# Side-chain changes in a nanobody designed against a bacterial aldoketomutase

The binder covers a surface of bacterial aldoketomutase made mostly of loops, with a short helical stretch and the edge of a strand. Exposed arginines lie there alongside an aspartate, a proline and aromatic side chains. The binder is a 115-residue nanobody (VHH). All structures and effects described here come from computational prediction, and no binding was measured.

Target sequence: MKYLHTMVRITNIEDSLRFYRDGLGLEEVRRSENEKGRYTLIFLRAPGDEGGEVELTYNWDPETYGGGRNFGHLAYRVKDIYALCAHLQGMGVTINRPPRDGHMAFVRSPDGISIELIQDGRLDPQEPWASMPNTGSW

Starting design: QVQLQESGGGLVQAGGSLRLSCAVSGISVRWLTYYWYRQAPGKQRELVAIIRIDGDTSYADSAKGRFTISRDNTKNTVYLQMDNLKPEDTAVYYCNADRGIPDYWGQGTQVTVSS

Modelled complex:
Amino acid sequence: MKYLHTMVRITNIEDSLRFYRDGLGLEEVRRSENEKGRYTLIFLRAPGDEGGEVELTYNWDPETYGGGRNFGHLAYRVKDIYALCAHLQGMGVTINRPPRDGHMAFVRSPDGISIELIQDGRLDPQEPWASMPNTGSW
Amino acid sequence: QVQLQESGGGLVQAGGSLRLSCAVSGISVRWLTYYWYRQAPGKQRELVAIIRIDGDTSYADSAKGRFTISRDNTKNTVYLQMDNLKPEDTAVYYCNADRGIPDYWGQGTQVTVSS
Repeated sequence: MKYLHTMVRITNIEDSLRFYRDGLGLEEVRRSENEKGRYTLIFLRAPGDEGGEVELTYNWDPETYGGGRNFGHLAYRVKDIYALCAHLQGMGVTINRPPRDGHMAFVRSPDGISIELIQDGRLDPQEPWASMPNTGSW
Repeated sequence: QVQLQESGGGLVQAGGSLRLSCAVSGISVRWLTYYWYRQAPGKQRELVAIIRIDGDTSYADSAKGRFTISRDNTKNTVYLQMDNLKPEDTAVYYCNADRGIPDYWGQGTQVTVSS
């Protein structure tokens, strides 16, 4: 058995690629359209990873999606959590749980998908992150 | 339900010592990361110290070499030992445990350092 991907639905391809590709640094590995089904699939993966894809499903007909409490989050190990959180914040992404301990943070996609970021290795606490309040939910 | 209760604050002369306690109920102290924060009047809350699940510790620059965070699993308590206290250490000190939602906080304990 091999894990392949998790699928999440998106409402706007450009907004999602700005978040997942430009923000998180994921790479697009393939894309397809199904004219009869009226959807576009986009598969993203962390650079250098051999598995663990996220599938972005864009339905061409407009829909409204709700989060619920059952699904938790996606998680990525990151090289420098401070640099990544600063980059995301500069793009207008809210840091719901800042990396107060230099170890872990949470953000949300444009469609409200919770993303956990975990620092590879250890960093000392660093301002402004160490004293930044938690906001929202994750 | 998890609850955090700080104690051990008070008035102390510069150069003195205090030990703050954070009594933890509703969960074993060993399962969470704990933080000490402080807030002086008119200032933003700032980090003082961290103790992680594995016992690893980190300190803000203002606390390094003077303050020590620890925990006692048998008493279910987190401590902040504060040595060589300075007037700028005067603040309300808060114990925090971050478990997503809810984020657990104590009510705070006042530390006043006179010159």

Residues are numbered sequentially along each chain, not by an antibody scheme. In the starting model, Tyr35 of the binder's CDR1 and residues of CDR3 gather around target Arg97 and Arg100, while CDR2 faces target Asp101, Arg122 and Pro125. Framework residues Tyr37 and Leu47 meet the helix carrying target Ala130 and Ser131.

Every change is in the binder. Each mutant is built on, and compared with, the best design so far, called the reference.

## Tyr35Thr

Tyr35Thr gives a large predicted loss. In the reference, this CDR1 tyrosine hydrogen-bonds to target Arg97 and packs against target Arg100 and Asp101. Threonine keeps a hydroxyl but probably lacks the reach and flat surface to do either job. The model cannot place the mutant reliably, so its contacts are unknown.

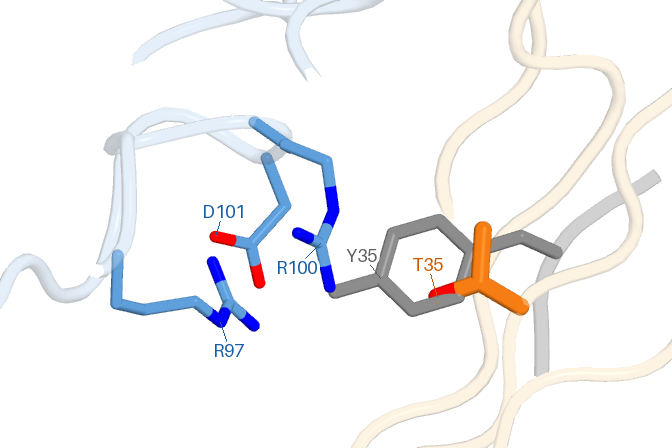
Tyr35Thr is shown with the old side chain in gray, the new one in orange, and target Arg97, Arg100 and Asp101 in blue. Throughout, dashed lines are the polar contacts of just the one model drawn; the discussion ignores those that don't recur across predictions.

## Asp54Leu/Asn96Met

Asp54Leu/Asn96Met ranks far worse and has no dependable binding mode. Asp54 in CDR2 forms a salt bridge with target Arg122, and Asn96 in CDR3 hydrogen-bonds to target Arg100. Both replacements put a nonpolar group beside an arginine, and either could account for the result.

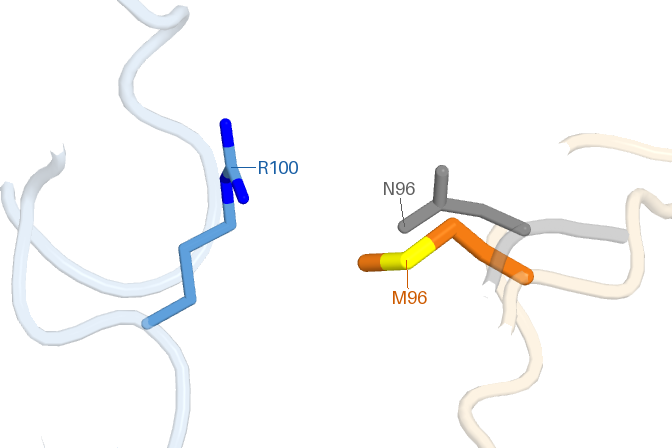
The Asn96Met change is shown next to target Arg100.

## Ile101Val/Asp103Pro

Predicted affinity decreases sharply with Ile101Val/Asp103Pro, and the docking becomes uncertain. In CDR3, Ile101 rests against target Ser137, while Asp103 pairs with target Arg100 and hydrogen-bonds to target Asn134. Valine only trims the first side chain. Proline removes a charge and constrains the backbone, making it the likelier cause, though the two are not separated.

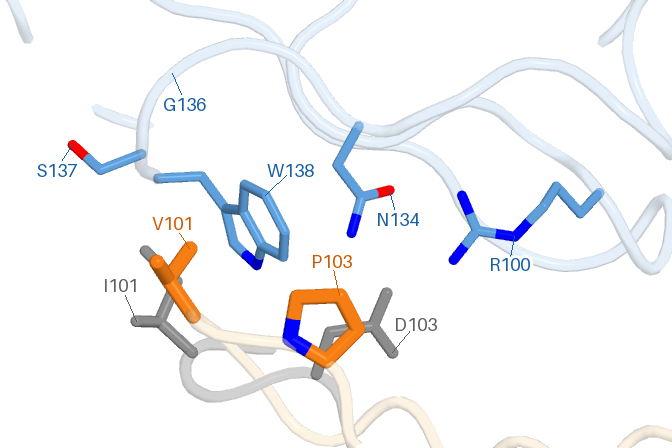
Ile101Val/Asp103Pro is shown with target Arg100, Asn134, Ser137 and Trp138.

## Tyr35Gly/Gly100Ile

Tyr35Gly/Gly100Ile is computed to be unfavorable. Glycine removes the ring that lies against target Arg100 and Asp101. Isoleucine adds bulk at CDR3 position 100, where the binder only grazes target Trp138. With no trustworthy model of the complex, the share of each change is unclear.

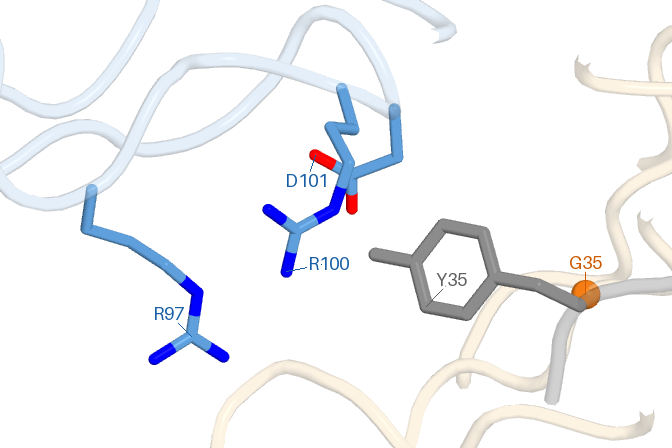
The Tyr35Gly change is shown among target Arg97, Arg100 and Asp101.

## Tyr35Asp

Tyr35Asp produces a large predicted loss, with no settled orientation on the target. A carboxylate might seem suited to target Arg97 and Arg100, but aspartate is short, lacks the ring's packing surface and would also lie near target Asp101. Shape appears to matter more here than an added negative charge.

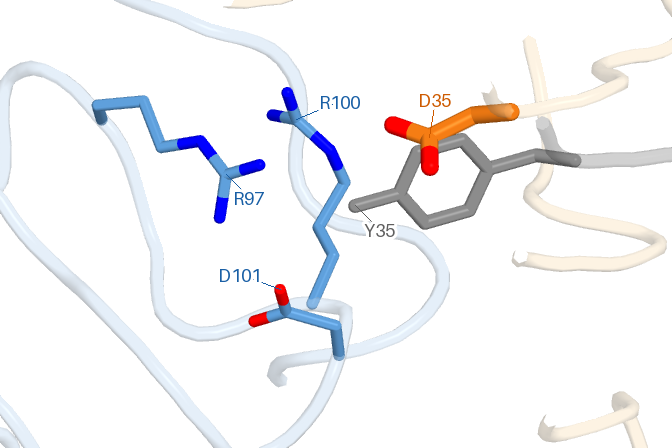
Tyr35Asp is shown beside target Arg97, Arg100 and Asp101.

## Asp98Glu/Ile101Leu

Predicted affinity increases with Asp98Glu/Ile101Leu, which becomes the reference. Glu98 in CDR3 keeps the aspartate's salt bridges to target Arg97 and Arg100, and trades packing on Arg100 for a hydrogen bond to target Asn134. Leu101 lies against target Trp138, where isoleucine met Ser137. The longer acid plausibly reaches more polar partners, and an indole suits an aliphatic side chain, but this mutant does not show which matters more.

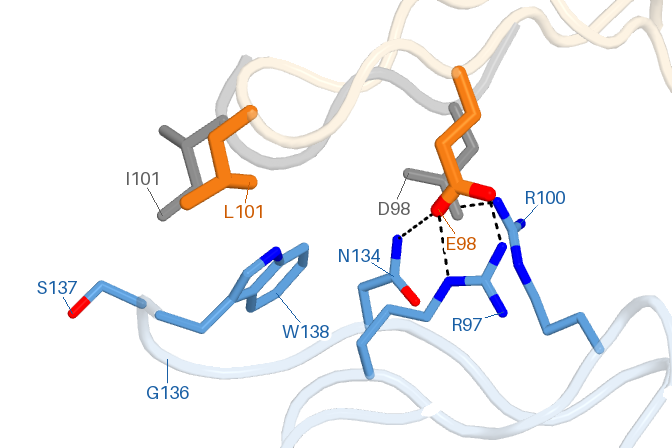
Asp98Glu/Ile101Leu is shown with target Arg97, Arg100, Asn134, Ser137 and Trp138.

## Arg52Gln/Asp54Gln

Arg52Gln/Asp54Gln is computed to be strongly unfavorable and yields no reliable complex. Arg52 in CDR2 hydrogen-bonds to the backbone of target Asp101 and packs against target Arg122 despite their like charges. Glutamine would relieve that repulsion, but the second change removes the salt bridge from Asp54 to Arg122. Losing that bridge, or the contacts of Arg52, may outweigh any relief.

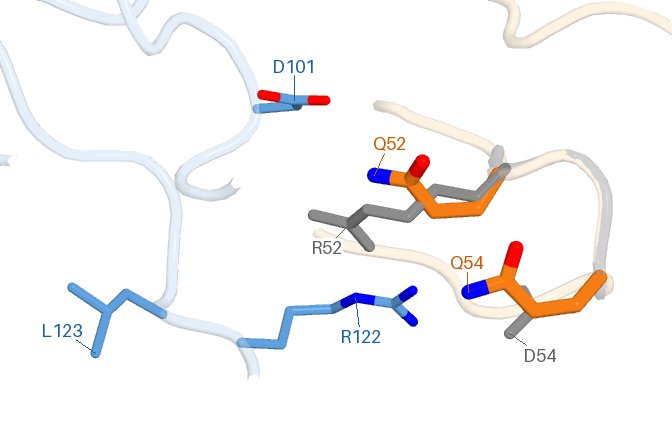
Arg52Gln/Asp54Gln is overlaid on the earlier design's pose, with target Asp101, Arg122 and Leu123.

## Asp56Asn

Asp56Asn ranks worse than the reference. Asparagine at this CDR2 position still packs against target Arg122, but a neutral hydrogen bond replaces the salt bridge. Because the two side chains are almost the same shape, the difference points to the negative charge.

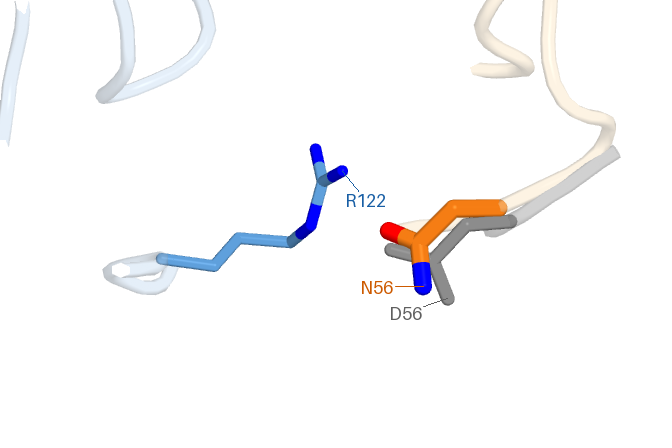
Asp56Asn is shown facing target Arg122.

## Tyr34Ser/Arg52Tyr

Tyr34Ser/Arg52Tyr gives a predicted gain, and both changes are carried forward. Position 34 in CDR1 has no persistent target contact before or after. Tyr52 keeps the hydrogen bond to the backbone of target Asp101 and packs against both that residue and target Arg122, without the charge repulsion of arginine. This is a plausible source of the gain, although an indirect effect of Ser34 cannot be excluded.

Elsewhere, binder Leu101 gains packing on target Arg97. Binder Ile50 loses its contact with target Asp101, and binder Glu98 moves close to that like-charged residue.

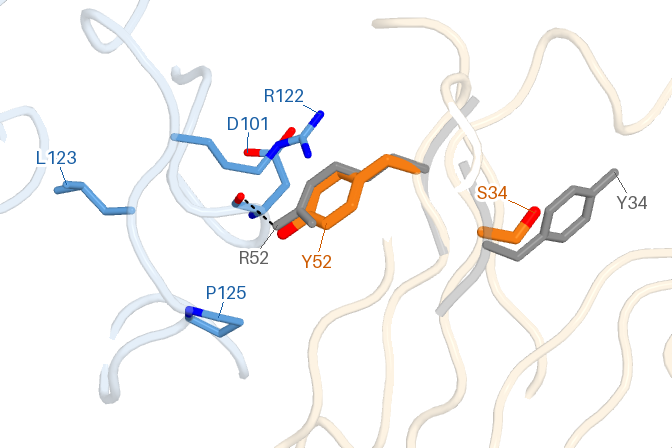
Tyr34Ser/Arg52Tyr is shown with target Asp101, Arg122, Leu123 and Pro125.

## Arg30Ser

Arg30Ser leaves predicted affinity essentially unchanged and is not adopted. Neither side chain at this CDR1 position engages the target consistently. Binder Leu101 loses its packing on target Arg97, at no evident cost.

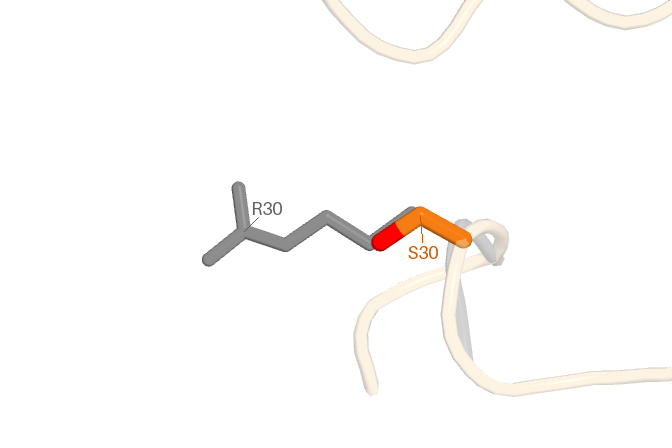
Arg30Ser is shown with no target residue near enough to be drawn.

## Asp54Asn/Glu98Thr

Asp54Asn/Glu98Thr ranks far worse, and its position on the target is unresolved. It neutralizes both the binder acid at 54, paired with target Arg122, and the one at 98, paired with target Arg97 and Arg100. The replacements remain polar, which suggests that hydrogen bonding alone cannot stand in for charge at one or both sites.

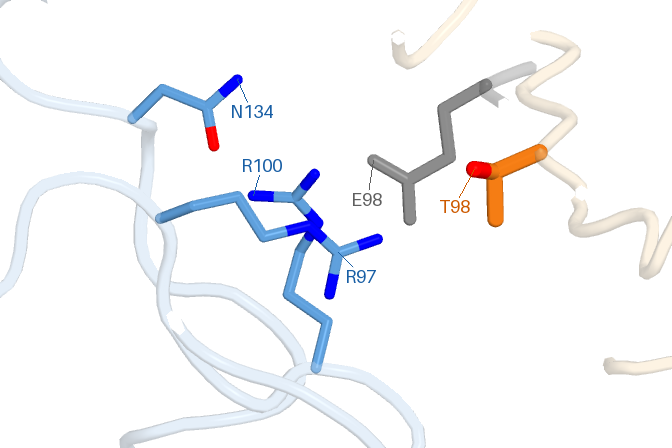
The Glu98Thr change is shown with target Arg97, Arg100 and Asn134.

## Tyr35Asp/Leu101Tyr

Tyr35Asp/Leu101Tyr brings a large predicted loss and no credible docked structure. Binder Tyr35 packs against target Arg100 and Asp101 in this reference, and binder Leu101 against target Arg97 and Phe106. Tyrosine might crowd the leucine's site, but Tyr35Asp alone was already strongly unfavorable, so little can be concluded about position 101.

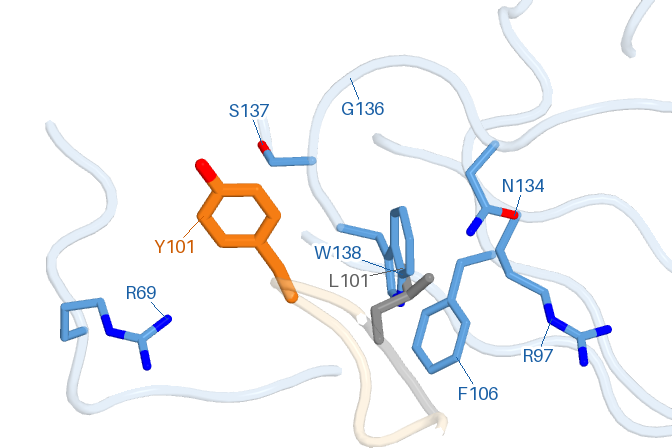
The Leu101Tyr change is shown with target residues including Arg97, Phe106 and Trp138.

## Tyr35Arg

Predicted affinity decreases steeply with Tyr35Arg, for which the model finds no convincing placement. Arginine is long enough to reach target Asp101, but brings positive charge near target Arg97 and Arg100. Together with the threonine, glycine and aspartate mutants, this suggests that the site favors a neutral ring.

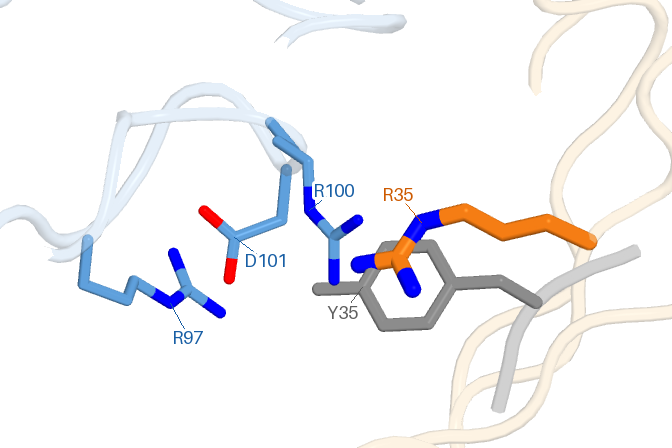
Tyr35Arg is shown against target Arg97, Arg100 and Asp101.

## Leu101Ile

Leu101Ile ranks about level with the reference, so leucine stays. Isoleucine keeps the contact with target Phe106 and exchanges target Arg97 for Trp138. Either aliphatic isomer seems to suit this partly aromatic patch. The result hints that Glu98 drove the earlier Asp98Glu/Ile101Leu gain, though the background has since changed.

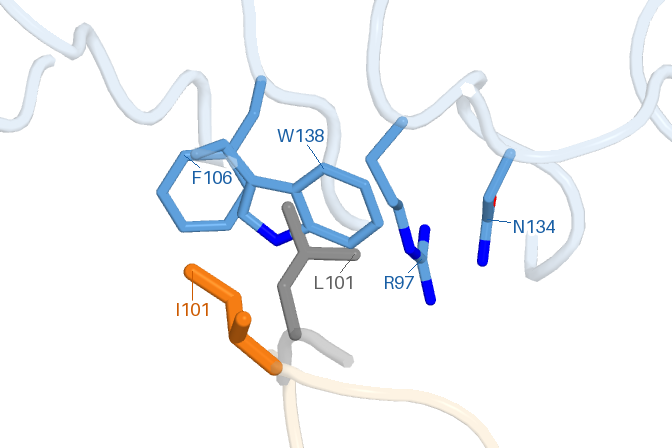
Leu101Ile is shown with target Arg97, Phe106, Asn134 and Trp138.

## Pro102Asp

Pro102Asp is computed to be favorable and becomes the reference. Proline in CDR3 packs against target Trp138, whereas aspartate makes no lasting target contact. Binder Tyr52 also loses its hydrogen bond to the backbone of target Asp101, and binder Glu98 its salt bridge to target Arg97. The contacts do not explain the gain. A freer loop or added negative charge near an arginine-rich surface could contribute, but both are conjecture.

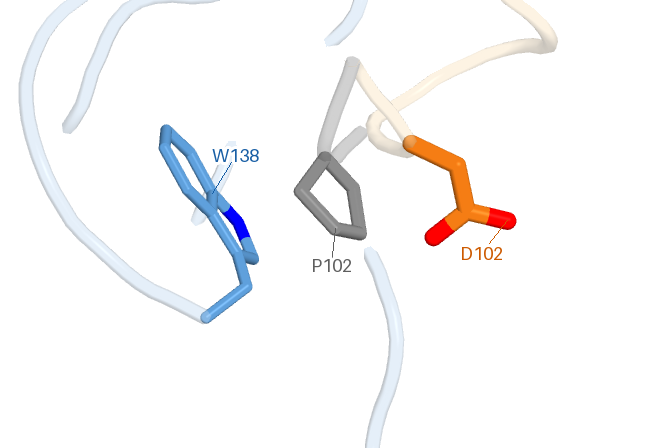
Pro102Asp is shown near target Trp138.

## Glu98Leu

Glu98Leu is computed to be highly unfavorable, leaving the complex poorly defined. In this reference, binder Glu98 pairs with target Arg100 and hydrogen-bonds to target Asn134, while lying close to target Asp101. Leucine removes the repulsion from that aspartate, but can form neither polar interaction. The carboxylate's partners appear to be worth much more than its like-charged neighbor costs.

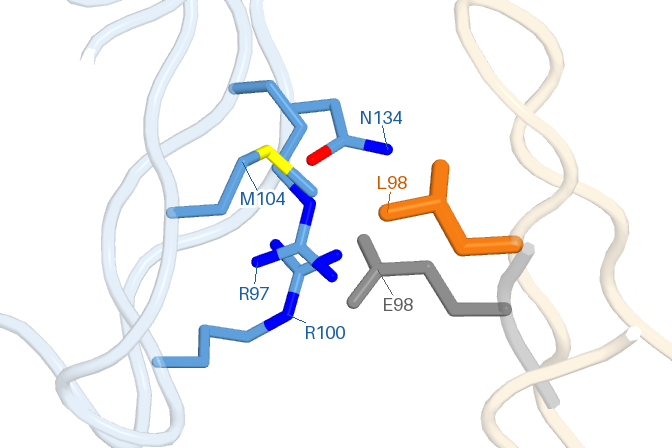
Glu98Leu is shown with target Arg97, Arg100, Met104 and Asn134.

## Asp56Ser

Asp56Ser gives a predicted loss. Serine hydrogen-bonds to target Arg122 in place of the salt bridge. Binder Tyr52 regains its bond to the backbone of target Asp101 and binder Glu98 its bridge to target Arg97, yet these do not compensate. As with asparagine, the missing charge is the likely cause.

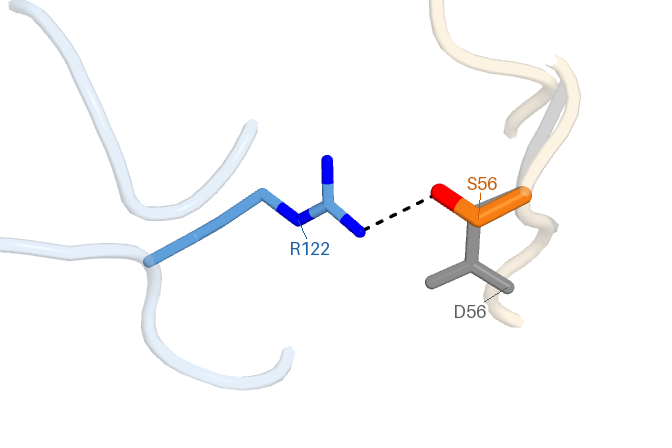
Asp56Ser is shown beside target Arg122.

## Tyr52His/Glu98Tyr

Tyr52His/Glu98Tyr ranks far below the reference and cannot be docked with any certainty. Histidine offers a smaller ring to target Asp101 and Arg122, while tyrosine replaces the acid that engages target Arg100 and Asn134. Given the Glu98Leu result, losing the carboxylate could be sufficient, so the effect of His52 remains open.

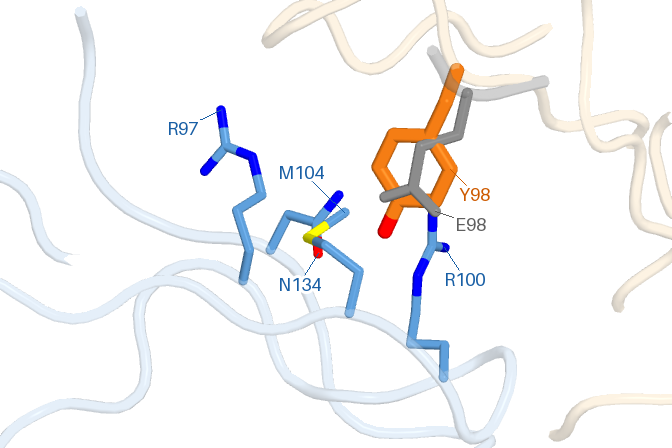
The Glu98Tyr change is overlaid on the earlier design's pose, with target Arg97, Arg100, Met104 and Asn134.

## The final design

The best design overall carries Tyr34Ser/Arg52Tyr/Asp98Glu/Ile101Leu/Pro102Asp. Its predicted affinity is far higher than that of the starting design, and its modelled interface is well defined.

Final sequence: QVQLQESGGGLVQAGGSLRLSCAVSGISVRWLTSYWYRQAPGKQRELVAIIYIDGDTSYADSAKGRFTISRDNTKNTVYLQMDNLKPEDTAVYYCNAERGLDDYWGQGTQVTVSS

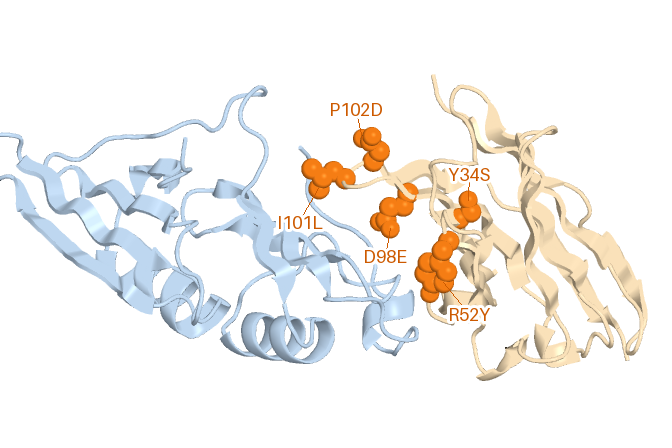
The whole final complex is shown with the target in pale blue, the binder in pale orange and the side chains that differ from the start as orange spheres.

## What the target asks of a binder

The predictions favor an interface built around target Arg100 and Arg122. Arg100 takes salt bridges from binder Glu98 and Asp103, both of which also hydrogen-bond to target Asn134. It further receives hydrogen bonds from binder Asn96 and Tyr37, and the ring of binder Tyr35 packs against it. Arg122 pairs with binder Asp54 and Asp56, with the neutral ring of binder Tyr52 alongside. Single changes support tyrosine at binder position 35 and acids at 56 and 98. The evidence for positions 52, 54, 96 and 103 comes only from double mutants.

Around these charged centers, the models favor nonpolar packing. Leucine or isoleucine at binder position 101 suits target Phe106 and Trp138. Binder Leu47, Ile50 and Ser58 cover target Pro125, although none was varied. Aspartate is preferred to proline at binder position 102 for reasons the contacts leave unclear, and position 30 tolerates serine.

The predictions argue against small or charged replacements for Tyr35 and, less firmly, against a positive charge facing target Arg122. Above all, they disfavor neutralizing the acids that meet the target's arginines, even with a side chain that can still form a hydrogen bond.